# Substitutions in a minibinder against a TonB-dependent receptor plug domain-containing protein

The binder covered a mixed surface on this plug domain-containing protein: strands carrying polar and aliphatic side chains, a helical patch of isoleucines and tyrosine, and asparagine-rich loops. The 92-residue minibinder lay across it with two helices.

Target sequence: MKSSLLIILSATLFGCSHPHAFVLNDTEKNRYYVSEMVNKVFEENQINESPLIVINGIPFEYDKKQDTILLPLKKSDIKSLNFLNQNSSRIIYNEKENGGAIIITTKNSD

Starting design: QLSPKETYAFQNMLTRMVRFLELREKSDIEDDENDKQIFQLAISIIKNAKKGDIDKGLLKQLLAVIEKFEADSKENRQMAREAKQQLKKALA

Structure prediction before any mutation:
Amino acid sequence: MKSSLLIILSATLFGCSHPHAFVLNDTEKNRYYVSEMVNKVFEENQINESPLIVINGIPFEYDKKQDTILLPLKKSDIKSLNFLNQNSSRIIYNEKENGGAIIITTKNSD
Amino acid sequence: QLSPKETYAFQNMLTRMVRFLELREKSDIEDDENDKQIFQLAISIIKNAKKGDIDKGLLKQLLAVIEKFEADSKENRQMAREAKQQLKKALA
Repeated sequence: MKSSLLIILSATLFGCSHPHAFVLNDTEKNRYYVSEMVNKVFEENQINESPLIVINGIPFEYDKKQDTILLPLKKSDIKSLNFLNQNSSRIIYNEKENGGAIIITTKNSD
Repeated sequence: QLSPKETYAFQNMLTRMVRFLELREKSDIEDDENDKQIFQLAISIIKNAKKGDIDKGLLKQLLAVIEKFEADSKENRQMAREAKQQLKKALA
């Protein structure tokens, strides 16, 4: 009884999730390039754990139940990597319960 | 070179940016972080598109709204200048 209420309150304060690991199809040195930005902007409270992933303007669908999400890209394919916080993402994509967006553009290739 | 689907998607994004910037002129609420993200994204899209991929009317519309936009931070003023430069280059 003495700590039950404090434990419940503390659990809600510390009940943080972490974002998915968005990994590239690349070597170990490069595979976390996107995930590093996602983690940074998540820690800054700008996106949630399950942001939109957008590649060349097209939403990339992924299974939100999986901890690790493979992106079909090498680091060398990426020309730019941007993010939109939750408010900006809602403006651009007009989506309800939007957790922000990670915007990837790729180099023109073969 | 962007596919037709990718080109359409980028044009939709730029169209929404134009609408956002137009509506922002009428709003009492400022959000410097949104402005920064909009300019950064616009620059990225314009740099990634090949000449002719994006409708010139849309690029002119975006340039016109950015030229009227009064950025309130040094960083956002610099980003607005960069966005205008990229738009003028794409229209040349």

Initially, binder helix 1 ran from the target's Asn56–Ile58 loop to its Ile91 and Ile92, while helix 2 followed the target strand around Asn82 and Leu84. All structures and binding effects here, however plausible, were computed rather than measured. Each variant introduced substitutions into the working design, the best binder up to that point.

## Met13→Glu + Arg16→Asn

With Met13→Glu + Arg16→Asn applied, predicted binding was greatly enhanced, and this became the working design. Binder Glu13 kept methionine's contact with target Ile92 and added packing and a hydrogen bond to target Tyr93. Binder Asn16, like the arginine, bonded to the target's Ile92 backbone. Pairing a carboxylate with tyrosine plausibly helped, though neither substitution was tested alone.

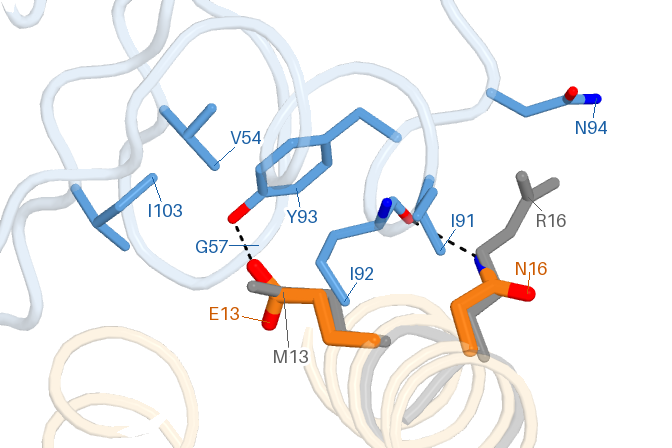
Met13→Glu + Arg16→Asn near target Ile92 and Tyr93, with old side chains gray, new ones orange and target residues blue. These views use one predicted model apiece and draw its polar contacts as dashes; the text counts only contacts that most of the models share.

## Ala9→Gly + Phe10→Ile

The prediction for Ala9→Gly + Phe10→Ile was strongly affinity-reducing. Binder Ala9 had rested on target Gly57, and binder Phe10 on target Asn56 and Gly57; their smaller replacements only grazed this loop. Glycine leaves the target's backbone exposed, and the original pair may have covered it better.

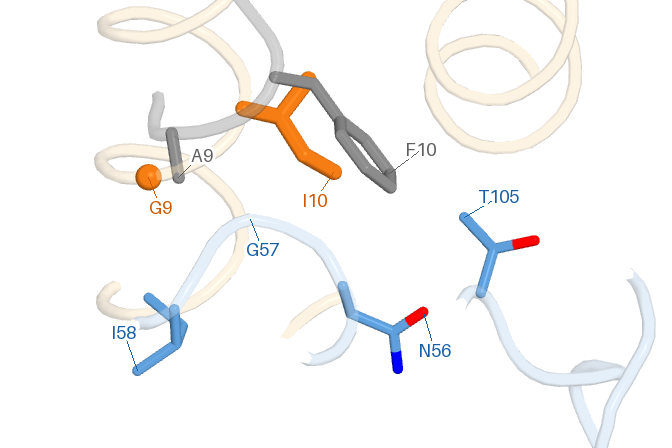
Ala9→Gly + Phe10→Ile beside target Asn56 and Gly57.

## Phe20→Tyr + Glu33→Phe + Leu41→Pro

Relative to the working design, Phe20→Tyr + Glu33→Phe + Leu41→Pro greatly weakened the modelled association, leaving no reliable placement. Binder Phe20 had leaned on target Ile91, while the other two made only glancing contacts. Proline lacks the backbone hydrogen a helix needs, so distortion of helix 2 was one likely cause.

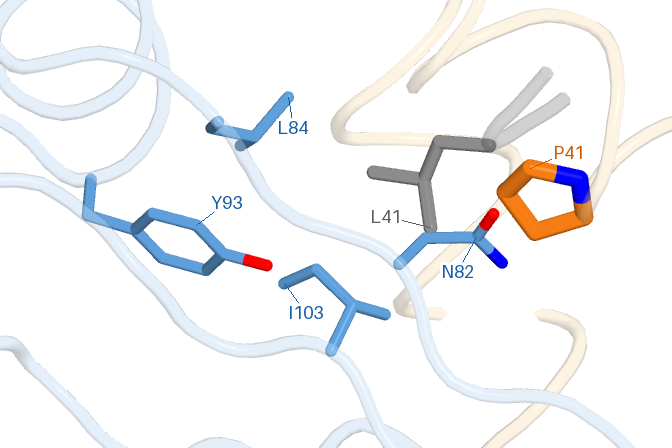
Leu41→Pro near target Leu84, Tyr93 and Ile103.

## Asn16→Ile + Asn34→His

The Asn16→Ile + Asn34→His substitutions sharply reduced predicted affinity, and the binding geometry became uncertain. The asparagines had hydrogen-bonded to the target's Ile92 backbone and Ser88, respectively. Isoleucine's side chain cannot form such a bond, and histidine may have fitted poorly.

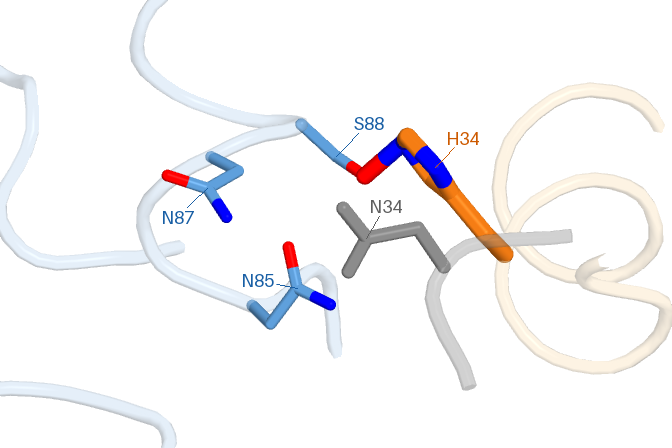
Asn34→His near target Asn87 and Ser88.

## Asn34→Tyr + Gln37→Trp + Lys47→Tyr

Modelling indicated that Asn34→Tyr + Gln37→Trp + Lys47→Tyr severely weakened the interface, with no dependable complex emerging. Binder Asn34 had bonded to target Ser88, and binder Gln37 to the target's Asn85 backbone. Large aromatic rings may have crowded this polar patch.

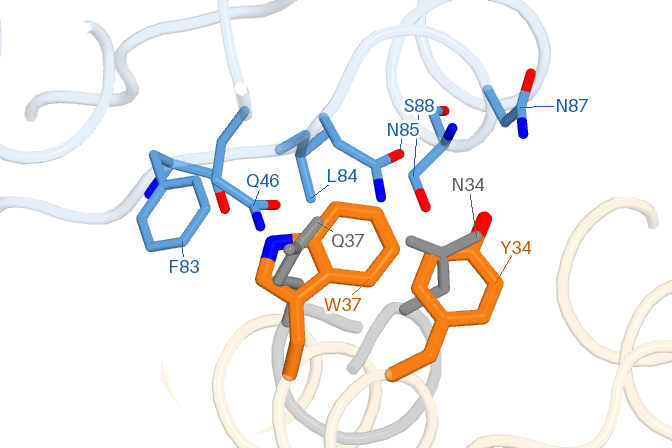
Asn34→Tyr + Gln37→Trp, laid onto the earlier design's pose, near target Asn85 and Ser88.

## Glu13→Asp + Gln37→Ile + Lys50→Glu

With Glu13→Asp + Gln37→Ile + Lys50→Glu applied, expected binding fell steeply, and the binder's position was unresolved. Aspartate may have been too short to reach target Tyr93, and isoleucine lacked the amide that had bonded to target Asn85. Charge reversal at binder position 50 also ruled out its salt bridge with target Asp110.

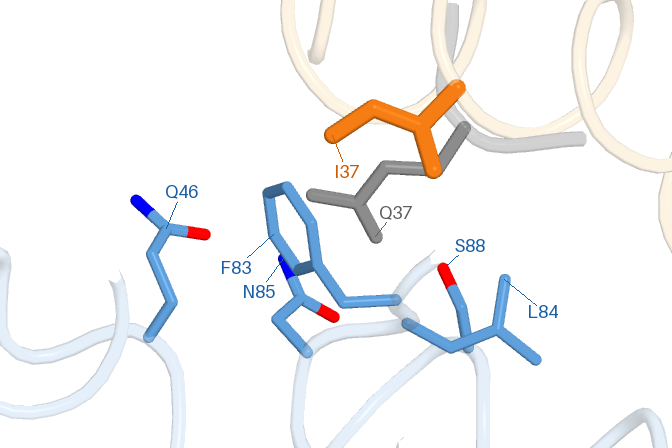
Gln37→Ile, laid onto the earlier design's pose, near target Leu84 and Asn85.

## Phe10→Gln + Lys47→Asn + Asn48→Asp

The computed effect of Phe10→Gln + Lys47→Asn + Asn48→Asp was strongly affinity-reducing. The binder gave up its ring over target Asn56 and Gly57 and gained a charge where its Asn48 had met target Thr105. Either could have hurt, but no trustworthy arrangement was available to tell.

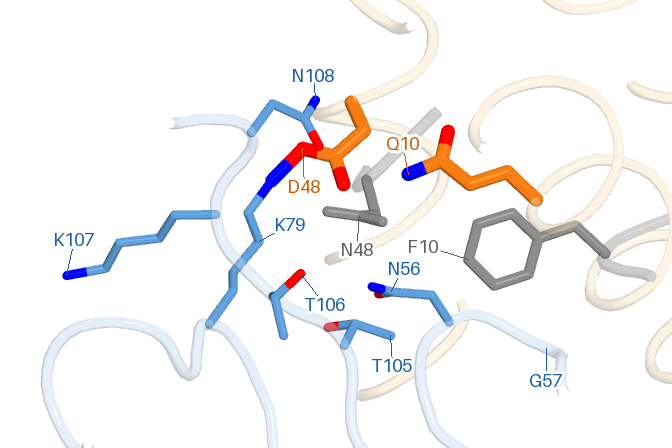
Phe10→Gln + Asn48→Asp with target Asn56, Gly57 and Thr105.

## Glu6→Met + Asn16→Phe

Compared with the working design, Glu6→Met + Asn16→Phe made the predicted association far weaker and its geometry unclear. Hydrophobic side chains replaced those that had hydrogen-bonded to target Asn56 and the target's Ile92 backbone, perhaps leaving those polar groups unpartnered.

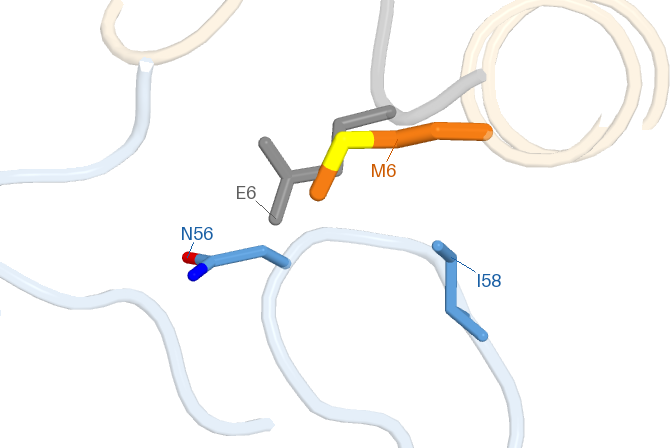
Glu6→Met beside target Asn56 and Ile58.

## Gln1→Ser + Asn16→Gln + Gln40→Glu

The Gln1→Ser + Asn16→Gln + Gln40→Glu substitutions reduced computed affinity. Binder positions 1 and 40 stayed marginal. Binder Gln16 still touched target Ile92 but lost the bond to its backbone, suggesting that an extra methylene misplaced the amide.

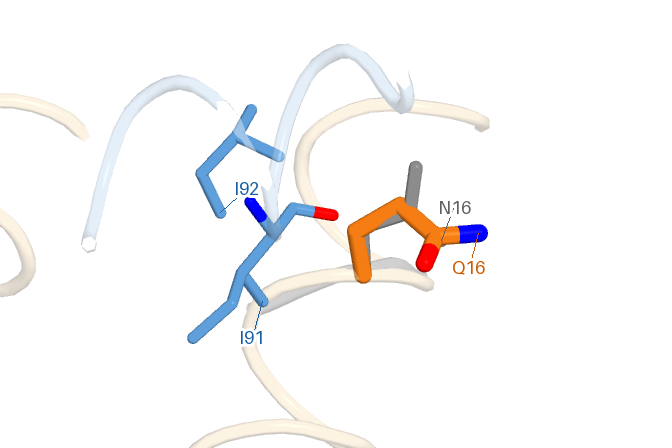
Asn16→Gln beside target Ile91 and Ile92.

## Phe10→Glu + Glu33→Ala + Asn34→Arg

In the model, Phe10→Glu + Glu33→Ala + Asn34→Arg greatly weakened the interface, and no convincing binding mode remained. Binder Glu33 had been peripheral. The other changes put charges where neutral side chains had met target Gly57 and Ser88, and shielding those charges from water may have been costly.

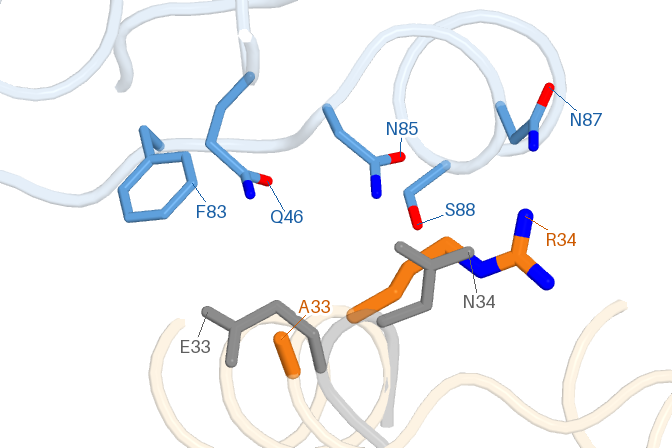
Glu33→Ala + Asn34→Arg, laid onto the earlier design's pose, near target Gln46, Phe83 and Ser88.

## Gln1→His + Phe10→Asn + Lys47→Trp

With Gln1→His + Phe10→Asn + Lys47→Trp applied, predicted binding was roughly maintained, and the variant was not adopted. Binder His1 remained peripheral, and binder Asn10 only brushed target Asn56 and Gly57. Binder Trp47 lay against target Lys79, replacing a backbone hydrogen bond. New packing there and elsewhere may have offset the missing phenylalanine.

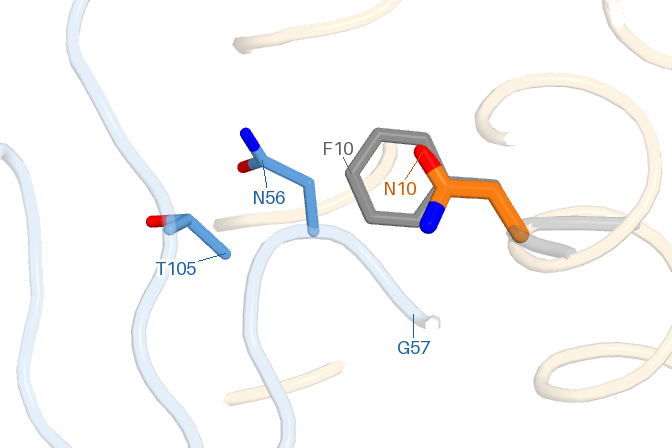
Phe10→Asn near target Asn56, Gly57 and Thr105.

## Leu2→Arg + Tyr8→Glu + Ala9→Gly

Leu2→Arg + Tyr8→Glu + Ala9→Gly was predicted to be affinity-enhancing and was carried forward. Where leucine had made no lasting contact, binder Arg2 hydrogen-bonded to the backbone and side chain of target Thr106 and lay against target Asn108. Binder Glu8 stayed off the interface, and binder Gly9 loosened contact with target Gly57. Arginine's reach and donor groups were thus the likeliest explanation, though not isolated.

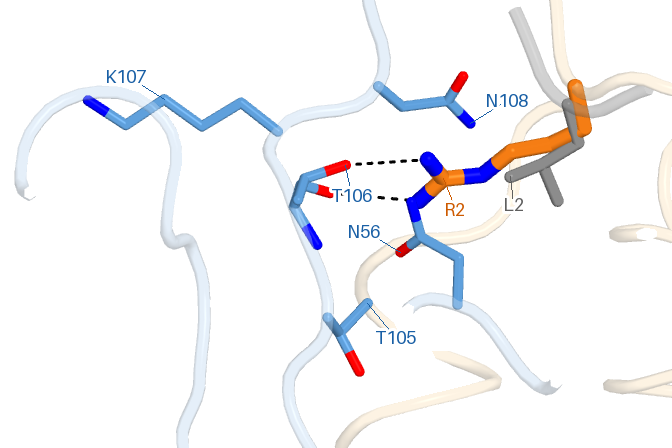
Leu2→Arg near target Thr106 and Asn108.

## Arg2→Leu + Glu6→Phe + Phe20→Gln

Relative to the new working design, Arg2→Leu + Glu6→Phe + Phe20→Gln greatly weakened the computed association. Leucine lost the hydrogen bonds to target Thr106, and phenylalanine lost the bond to target Asn56 while still packing there. Binder Gln20 kept contact with target Ile91, so the missing polar bonds seemed the more probable cause.

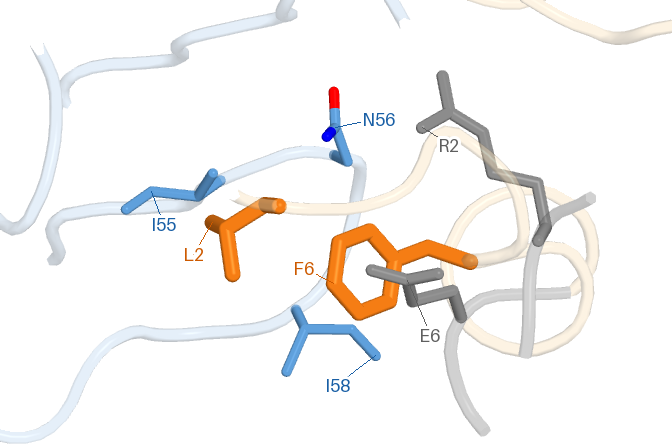
Arg2→Leu + Glu6→Phe near target Asn56 and Ile58, with the old binder laid onto the new pose.

## Met17→Thr + Phe20→Tyr + Asn34→Ala

The Met17→Thr + Phe20→Tyr + Asn34→Ala substitutions enhanced predicted affinity and entered the working design. Binder Thr17 still skimmed target Ile92, and binder Tyr20 kept a ring on target Ile91. Alanine gave up the bond to target Ser88, while binder Asp31 gained one to target Asn87. A small, helix-favoring residue may have let this region settle, although the contacts did not establish that.

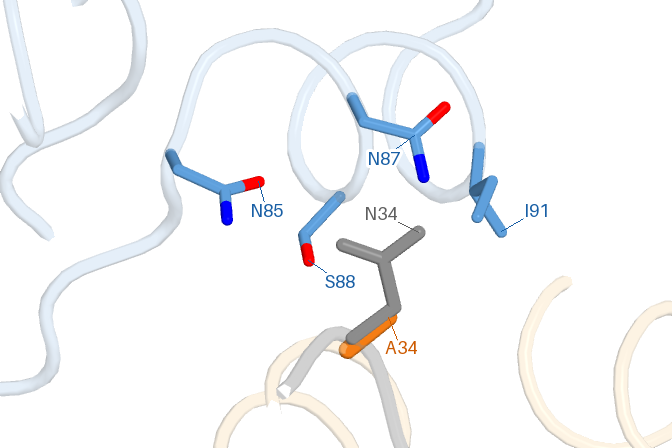
Asn34→Ala near target Asn87 and Ser88.

## Glu6→Val + Gln40→Lys

Modelling showed Glu6→Val + Gln40→Lys substantially weakening the interface. Valine touched target Asn56 without hydrogen bonding and no longer packed against target Ile58. Binder position 40 lost its backbone bond to target Asn82. Binder Arg2 also let go of target Thr106 and Asn108, suggesting a wider shift.

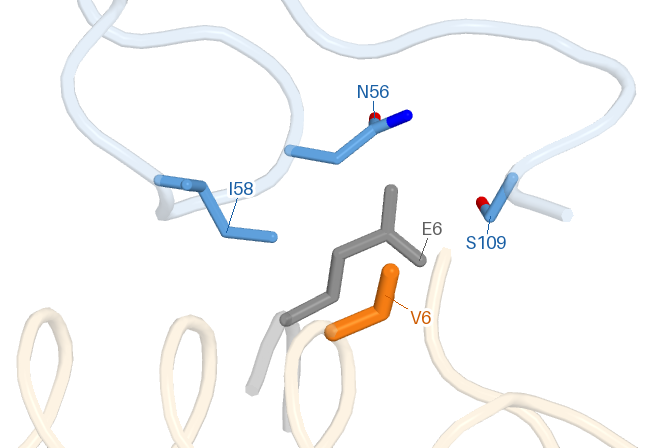
Glu6→Val beside target Asn56 and Ile58.

## Phe10→Tyr + Glu13→Ala + Ile38→Thr

With Phe10→Tyr + Glu13→Ala + Ile38→Thr applied, expected binding was much reduced. Tyrosine lost packing against target Thr105, alanine could not bond to target Tyr93, and the smaller, more polar threonine lost target Ile91. Binder Arg2 again disengaged, so the damage may have had several sources.

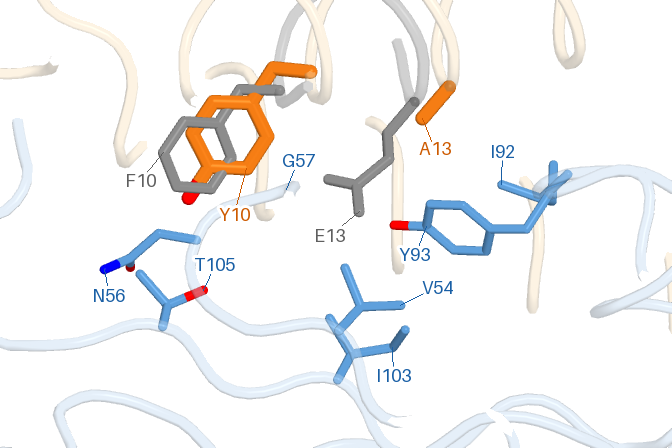
Phe10→Tyr + Glu13→Ala near target Gly57, Tyr93 and Thr105.

## Thr17→Gln + Tyr20→Trp + Ile38→Val

The prediction for Thr17→Gln + Tyr20→Trp + Ile38→Val was strongly affinity-reducing. Binder Gln17 and Trp20 rested on target Ile92 and Ile91, respectively, but valine lost the packing that binder Ile38 had made with both. Binder Glu13 also slipped off target Ile92. Shortening the isoleucine may have left a hydrophobic gap.

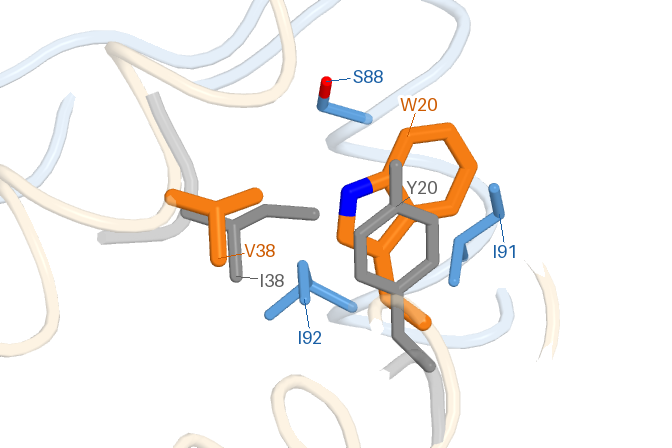
Tyr20→Trp + Ile38→Val beside target Ile91 and Ile92.

## The resulting design

The best design, predicted to bind far better than the start, combined Leu2→Arg + Tyr8→Glu + Ala9→Gly + Met13→Glu + Arg16→Asn + Met17→Thr + Phe20→Tyr + Asn34→Ala.

Final sequence: QRSPKETEGFQNELTNTVRYLELREKSDIEDDEADKQIFQLAISIIKNAKKGDIDKGLLKQLLAVIEKFEADSKENRQMAREAKQQLKKALA

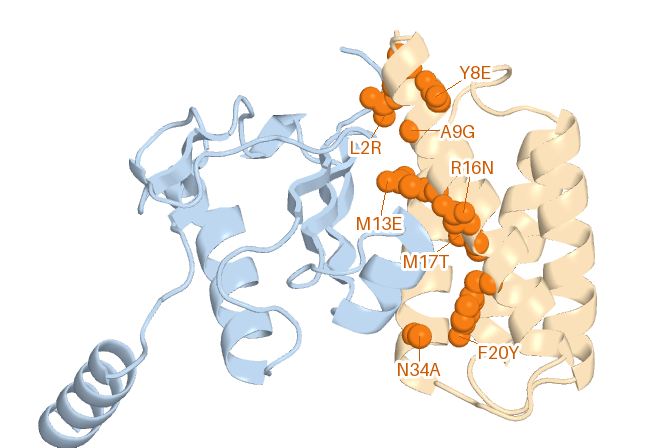
The final complex, with the target pale blue, the binder pale orange and side chains that differ from the start as orange spheres.

## What the target wanted from a binder

Because substitutions came in groups, preferences at single positions remained inferences. Along binder helix 1, the predictions favored hydrogen-bonding side chains of suitable length: Arg2 for target Thr106, Glu6 for target Asn56, Glu13 for target Tyr93, and Asn16 for the target's Ile92 backbone.

They also favored hydrophobic cover for target Ile91 and Ile92, supplied by binder Tyr20, Ile38 and Leu41. Binder Phe10 suited the target's Asn56–Gly57 loop, although asparagine was tolerated in one combination. Near target Asn85 and Ser88, the preferred pairing was an amide at binder position 37 and a small residue at 34.

Variants fared poorly in the predictions when they carried hydrophobic residues at binder positions 6 or 16, shorter side chains at 13 or 38, bulky ones at 34 or 37, or proline within helix 2.